Scientist: The target is a surface antigen domain-containing protein from Azospirillum.

Target sequence: MRTLLSLALATICAAQLFATNPAQAQFGLFLRNRGDLQFTDEDWQLFRDAVIKTLEEPNAGNRTEWQNPKTNMHGDVFVENTLQIEGAPCARLRARIVRTEENIRRLTFCRDAGGRWAIAPD

Starting binder: MKTQEEIFAAIAEEMVEEFGFSPLFGIQFALILLLIVDATPEEKRRAVERLREVMKRDYPEEAEEIDALFERYRPRLQ

Predicted complex (target, then binder):
């Protein structure tokens, strides 16, 4: 058996495994929570209302907390920063959704010329 | 580049593929965002149709549950 040839092939495979390094493993652990997470109608409405309220004052540092004691679903919506994209004023929001583990999603909302919110592409 | 109606489908898929949520949760999240952006009724209809089409195409084992979810949310998508 040629262990040196096996080590060379393992090194190439290990490089591919290094592309699945601890950062990807962390995302995998984060993903463990996903299969059973679902909003009830009340959770859905509470989260939606929190985003709307936050966007009423879209300034860095604004935060709206929300909680459903019936389901223990809770979280907050937080304005991390503002920016301009192609001349449009935008707010970058961090949505934190928690039931048992923390789930974080970032979104950028931009205000059009009519003052309405749109989501920034990509 | 994606159109506005494509953005909601892209977000739902990202929730699944990048963040590992279920297709149903990804759809719920995308529908929240669709209703926040104050889309016209026509824009909502197109985005809902596209979201449903993409998610059933890409997650066919969930297609019946996806259809049931959109029927559950139908009154909110008026």
């Amino acid at each position: 058996m040629r262990t040196l040839l096996s080590l060379a092939l393992a090194t190439i495979c290990a490089a591919q495994l290094f592309a699945t390094n601890p950062a990807q493993a962390q995302f995998g652990l984060f993903l463990r929570n996903r299969g059973d997470l679902q909003f009830t109608d009340e959770d859905w409405q509470l989260f939606r209302d929190a985003v709307i309220k936050t966007l009423e004052e879209p300034n860095a540092g604004n935060r709206t907390e929300w909680q459903n004691p019936k389901t223990n679903m809770h979280g907050d919506v937080f304005v991390e920063n503002t920016l301009q994209i192609e001349g449009a004023p935008c707010a970058r929001l961090r949505a934190r959704i928690v039931r048992t583990e923390e789930n974080i999603r970032r979104l950028t909302f931009c205000r059009d010329a009519g003052g309405r919110w749109a989501i920034a592409p990509d | 580049m994606k159109t506005q109606e494509e953005i909601f489908a892209a977000i739902a898929e990202e929730m699944v593929e990048e963040f590992g949520f279920s297709p149903l949760f990804g759809i719920q999240f995308a529908l929240i965002l669709l209703l926040i952006v104050d889309a016209t009724p026509e824009e909502k209809r197109r985005a809902v149709e596209r979201l449903r089409e993409v998610m059933k195409r890409d997650y066919p084992e969930e297609a019946e549950e996806i259809d049931a979810l959109f029927e559950r949310y139908r009154p909110r998508l008026q």

All structures and binding outcomes here are computed, not measured.

The first trial is F21R/L69M/R76V. What do these binder residues touch?

Colleague: Phe21 rests against the target's Arg34, Leu37 and Asn103, Leu69 grazes its Gln38, and Arg76 lies against its Trp44 and forms a salt bridge with its Asp41. The variant is expected to be a much weaker binder, with no reliable pose. Losing the aromatic ring or the salt bridge could matter, but the mutations can't be judged separately. The starting design remains our template, the best so far.

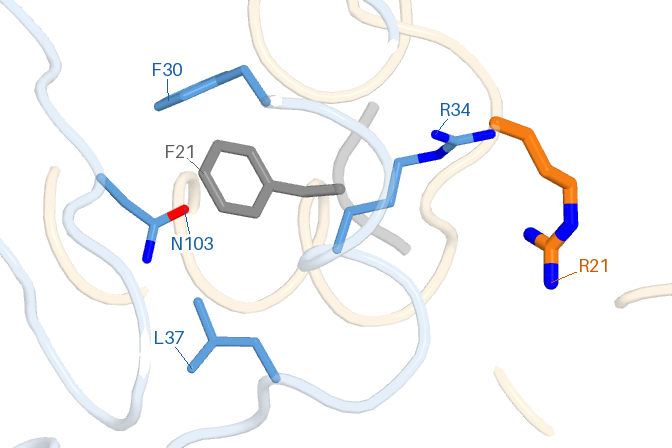
F21R near the target's Arg34, Leu37 and Asn103, with the old side chain gray, the new one orange and target residues blue. These views use one predicted model apiece and draw its polar contacts as dashes; the description keeps to bonds found in a majority of the models.

Scientist: What about E14Q, where the binder's Glu14 forms a salt bridge with the target's Arg105?

Colleague: It is predicted to diminish binding sharply. Gln14 still hydrogen-bonds to Arg105, while the binder's Phe25 loses the target's Gln38. Glutamine has nearly glutamate's shape, so the negative charge is probably what counts.

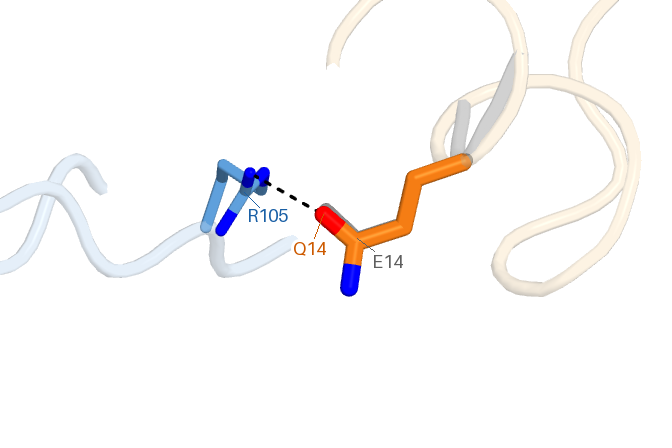
E14Q with the target's Arg105.

Scientist: And R76P, at the helix 4 arginine that meets the target's Asp41 and Trp44?

Colleague: It ranks far lower, and its placement is uncertain. Proline, like the earlier valine, cannot form the salt bridge, and it may also distort the helix.

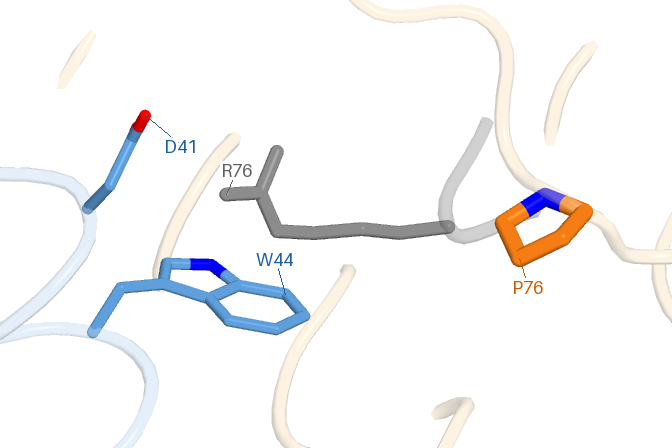
R76P near the target's Asp41 and Trp44.

Scientist: The binder's Gly20 sits in a loop, brushing the target's Leu31, Arg34 and Gly35. How does G20S fare?

Colleague: The modelled interaction gets weaker. Ser20 makes no lasting contact, and although the binder's Gln28 gains packing on the target's Trp44, its Arg76 loses packing on Asp41. The loop may need a backbone shape that glycine adopts most easily.

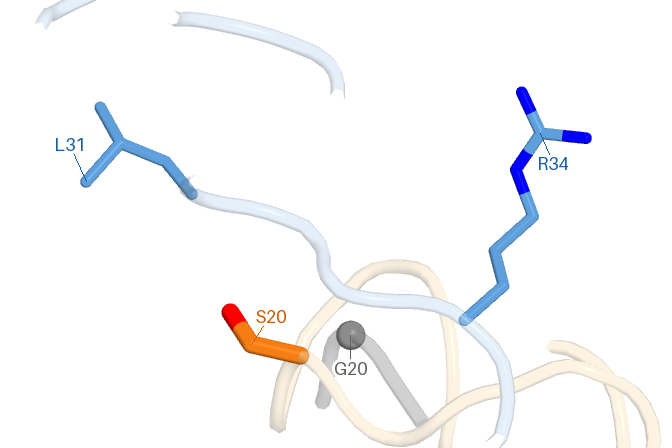
G20S with the target's Leu31 and Arg34.

Scientist: Next is L24F in binder helix 2, where leucine only skims the target's Gln38.

Colleague: That is predicted to impair binding severely, leaving no trustworthy pose. So light a contact doesn't explain the drop, though the ring might crowd its neighbours.

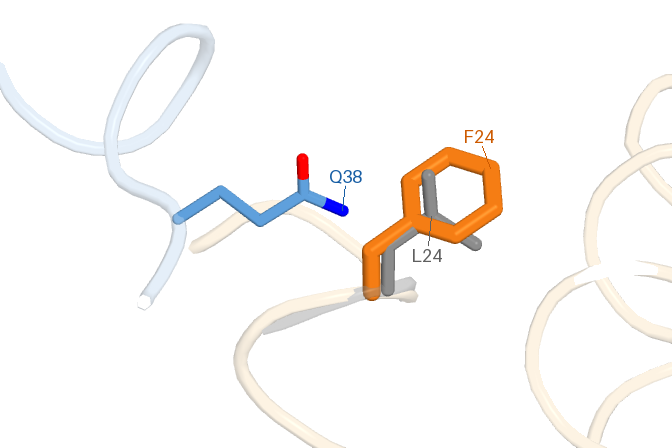
L24F near the target's Gln38.

Scientist: Ile11, in binder helix 1, leans on the target's Ile119. What does I11L do?

Colleague: It ranks much lower. Leu11 keeps Ile119 and also reaches the target's Leu107, while the binder's Phe19 loses Arg105. Moving the side chain's branch point may disturb nearby packing, so an added contact needn't mean a better fit.

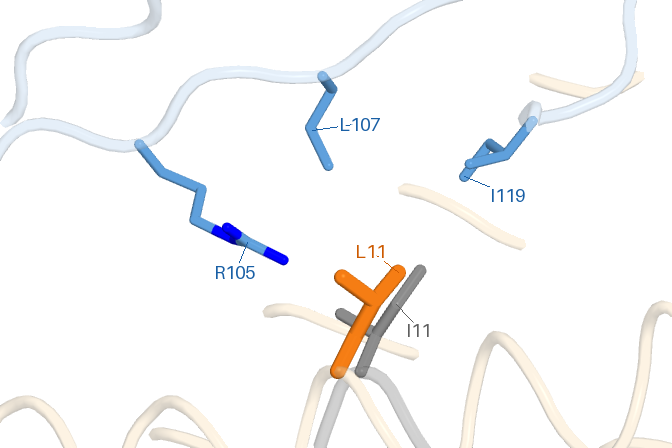
I11L with the target's Arg105, Leu107 and Ile119.

Scientist: How about M15D? The binder's Met15 lies against the target's Arg105.

Colleague: The modelled interaction gets far weaker, with no dependable pose. An acid beside arginine sounds attractive, but methionine's long, nonpolar chain probably supplies a fit that aspartate cannot.

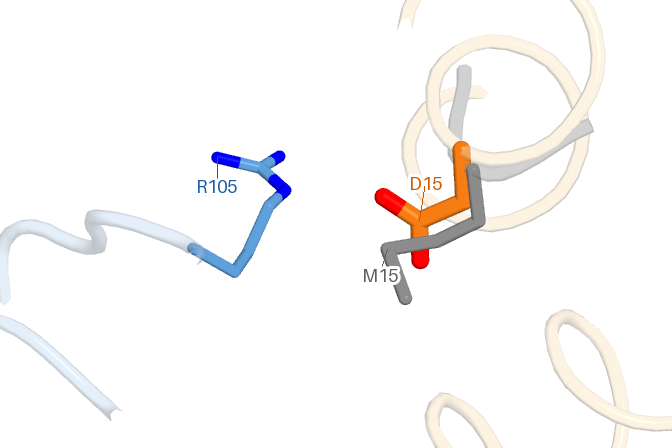
M15D near the target's Arg105.

Scientist: Then comes K2A/E14D/F19H. The binder's Lys2 has no regular contact, while Glu14 pairs with the target's Arg105 and Phe19 packs against it.

Colleague: This combination is predicted to boost binding and becomes the template. Ala2 stays clear of the target, Asp14 keeps the salt bridge, and His19 still lies against Arg105, although the binder's Arg76 loses packing on Asp41. Keeping the charge fits the lesson of E14Q, and histidine adds hydrogen-bonding capacity, but no single mutation can take the credit.

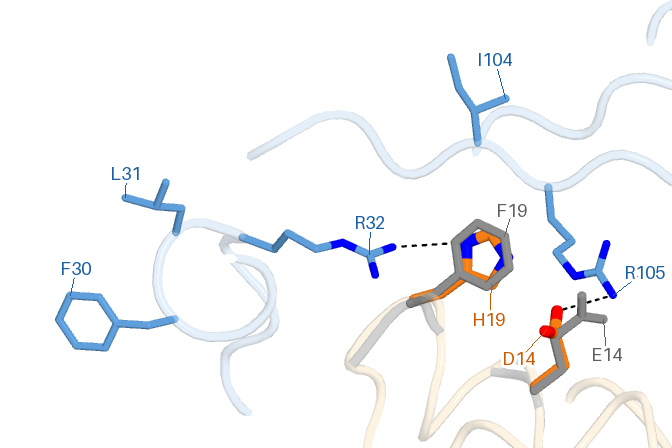
E14D/F19H with the target's Phe30, Leu31, Arg32, Ile104 and Arg105.

Scientist: In binder helix 2, Ile36 sits against the target's Val51, Ile52 and Phe109. What happens with I36V?

Colleague: It is expected to be a stronger binder, so it is carried forward. Val36 keeps all three partners, and the binder's neighbouring Val37 now reaches Phe109. Trimming a methyl group may let the helix settle more snugly into this hydrophobic patch.

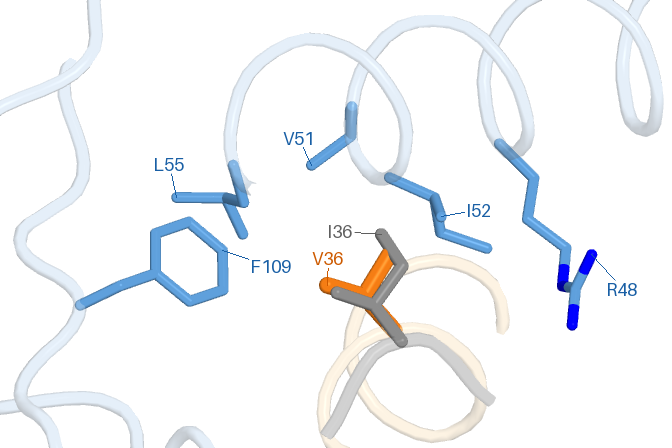
I36V with the target's Arg48, Val51, Ile52, Leu55 and Phe109.

Scientist: And Q28F? The binder's Gln28 touches the target's Phe39 and Trp44, hydrogen-bonding to the Phe39 backbone and, through its own backbone, to Trp44.

Colleague: It ranks far lower, with no convincing placement. Despite the aromatic neighbours, phenylalanine may be too bulky, and its side chain cannot replace the amide's hydrogen bond.

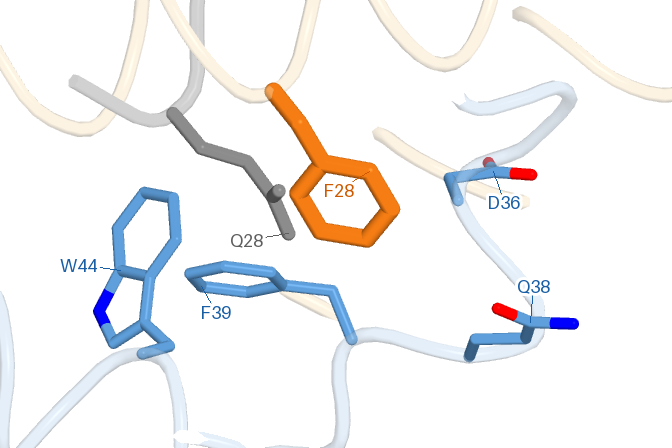
Q28F with the target's Asp36, Gln38, Phe39 and Trp44.

Scientist: What about G20Y/I32Y/V37E? The binder's Gly20 now shares a backbone hydrogen bond with the target's Arg34. Ile32 nestles among the target's Phe39, Trp44, Phe47 and Arg48, and Val37 meets its Phe109, Trp117 and Ile119.

Colleague: Together they are predicted to diminish binding greatly, and the pose is unresolved. The loop loses its glycine again, a large ring enters a close-packed site, and a charge faces hydrophobic residues. Any of these could be responsible.

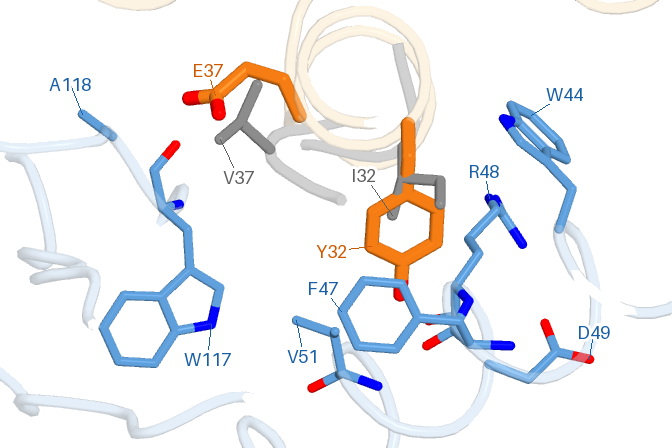
I32Y/V37E near the target's Trp44, Phe47, Arg48, Val51 and Trp117.

Scientist: M15L revisits the binder methionine resting on the target's Arg105. How does it do?

Colleague: It is expected to be a far weaker binder. Leu15 still touches Arg105, so the contacts offer no explanation. Since aspartate also ranks far lower, methionine's reach and unbranched shape may matter beyond hydrophobicity alone.

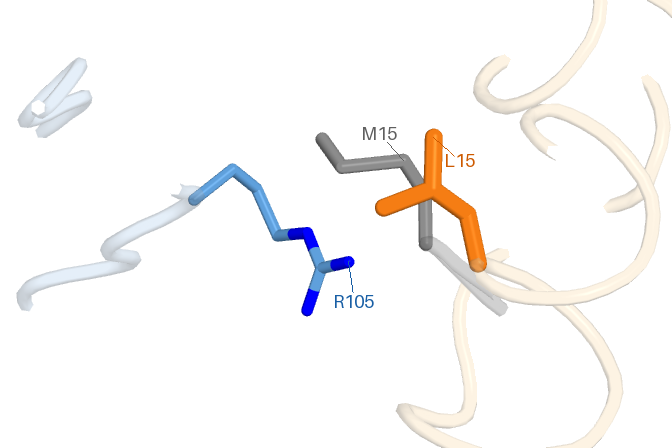
M15L with the target's Arg105.

Scientist: Phe8 in binder helix 1 presses on the target's Ile119. What does F8W give?

Colleague: A much weaker modelled interaction, and no reliable pose. Tryptophan keeps the aromatic character, but its double ring may not fit the space.

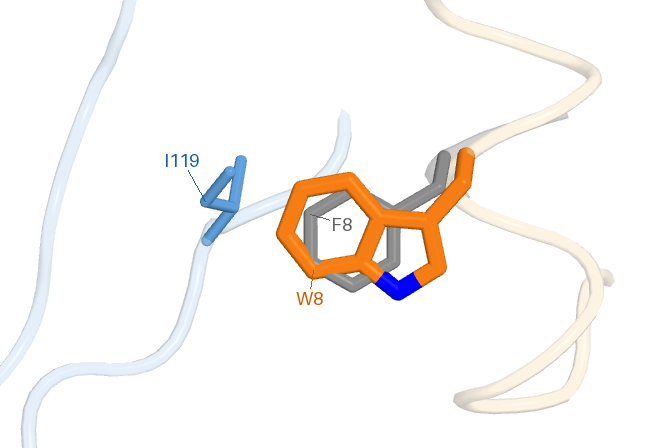
F8W near the target's Ile119.

Scientist: And Q4Y? The binder's Gln4 touches the target's Ala118 and hydrogen-bonds to the backbone of Ile119.

Colleague: It is predicted to impair binding heavily. Tyr4 keeps Ala118 but loses the hydrogen bond, and the binder shifts. Its Ile7, His19 and Leu35 lose packing on the target's Pro121, Arg105 and Arg48, respectively. The glutamine probably helps hold helix 1 in register along the target's strand.

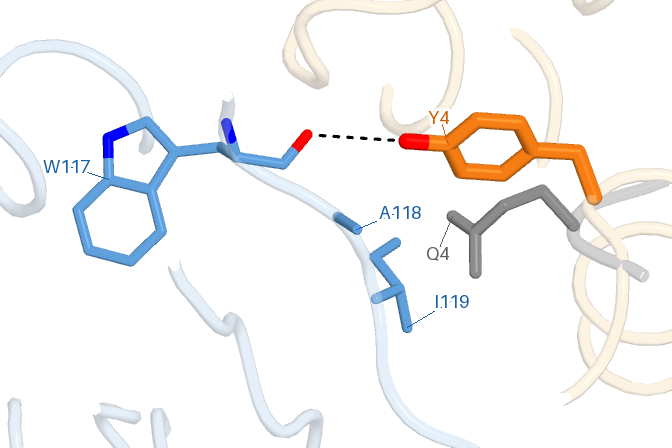
Q4Y with the target's Trp117, Ala118 and Ile119.

Scientist: In binder helix 4, Arg72 forms a salt bridge with the target's Asp41. How does R72K compare?

Colleague: It ranks higher and becomes the template. Lys72 preserves the bridge, and the binder's Arg76 gains a hydrogen bond to the target's Gln45, though it also nears the like-charged Arg48. The slimmer lysine may let the helix adjust while retaining its charge pair.

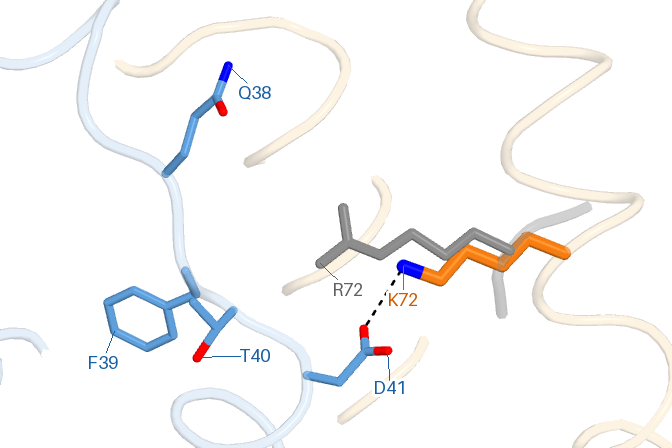
R72K with the target's Gln38, Phe39, Thr40 and Asp41.

Scientist: Now F25L, where the binder's ring lies against the target's Leu37, Phe39 and Trp44.

Colleague: The modelled interaction gets weaker. Leu25 keeps Leu37 and Phe39 but trades Trp44 for Gln38. The binder's Ser22, Leu24 and Gln28 gain contacts at the target's Leu37 and Gln38, while its Phe21 loses Leu37, Phe29 loses Trp44, and Leu35 loses a backbone hydrogen bond to Arg48. The larger ring seems to seat helix 2 better against Trp44.

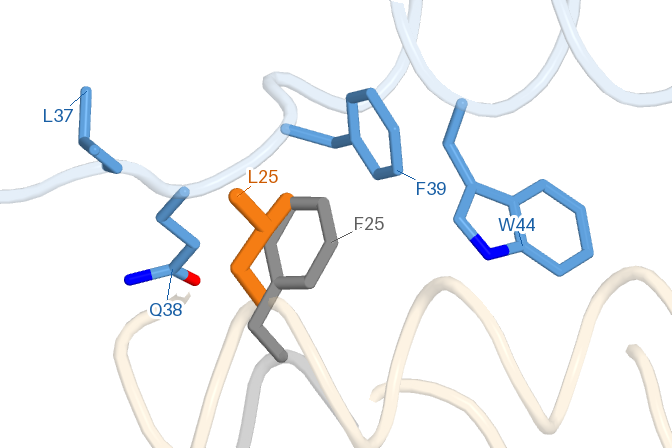
F25L with the target's Leu37, Gln38, Phe39 and Trp44.

Scientist: Glu43, in binder helix 3, forms a salt bridge with the target's Arg116. What about E43Q?

Colleague: Predicted binding is essentially unchanged, and the template keeps glutamate. Gln43 has no persistent contact. The binder's Ile7, Val37 and Asp38 gain contacts with the target's Ala120, Ala118 and Trp117, respectively, while Gln4 loses Ala118 and Val37 loses Ile119. Either this bridge contributes little or the rearrangement compensates.

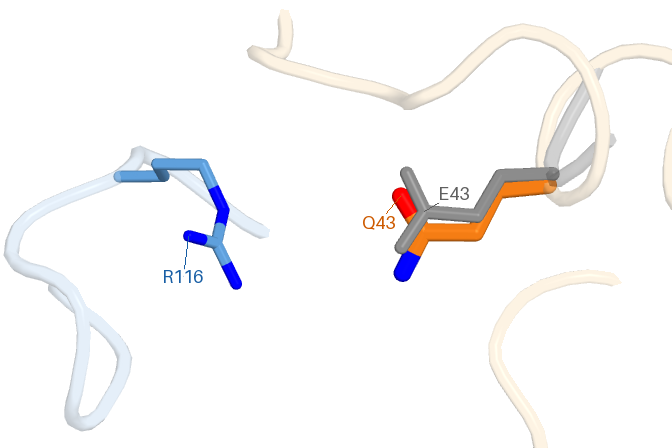
E43Q with the target's Arg116.

Scientist: Which design comes out best overall?

Colleague: The one carrying K2A/E14D/F19H/I36V/R72K. It ranks far higher than the start, and its interface is predicted with confidence.

Final binder: MATQEEIFAAIAEDMVEEHGFSPLFGIQFALILLLVVDATPEEKRRAVERLREVMKRDYPEEAEEIDALFEKYRPRLQ

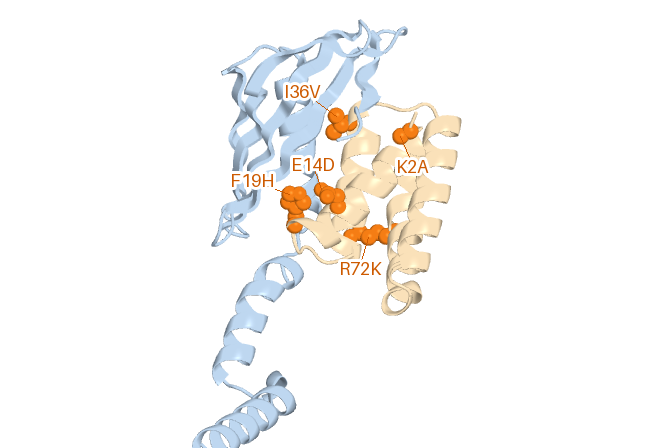
The final complex, with the target pale blue, the binder pale orange and side chains that differ from the start as orange spheres.

Scientist: What does this target want from a binder?

Colleague: The predictions favor a closely fitted hydrophobic core. In binder helix 2, Phe25, Phe29, Ile32, Leu33, Val36 and Val37 cover a surface that includes the target's Trp44, Phe47, Val51, Leu107 and Phe109. Position 25 prefers phenylalanine to leucine, and 36 prefers valine to isoleucine. From helix 1, Ile7, Phe8 and Ile11 gather around the target's Ile119.

Around that core, they favor an acid at binder position 14 facing the target's Arg105, with Met15 and a ring at 19 alongside, and a positive charge at 72, preferably lysine, facing its Asp41. They also favor keeping the binder's Gln4, Gln28 and Arg76, which can hydrogen-bond, and Gly20 in the loop. The charge at 43 appears dispensable.

The predictions argue against new or larger aromatic rings at binder positions 4, 8, 24 and 28, proline at 76, and neutralizing position 14. Even leucine at 11 or 15 is strongly disfavored, so similar chemistry is no guarantee of a similar fit.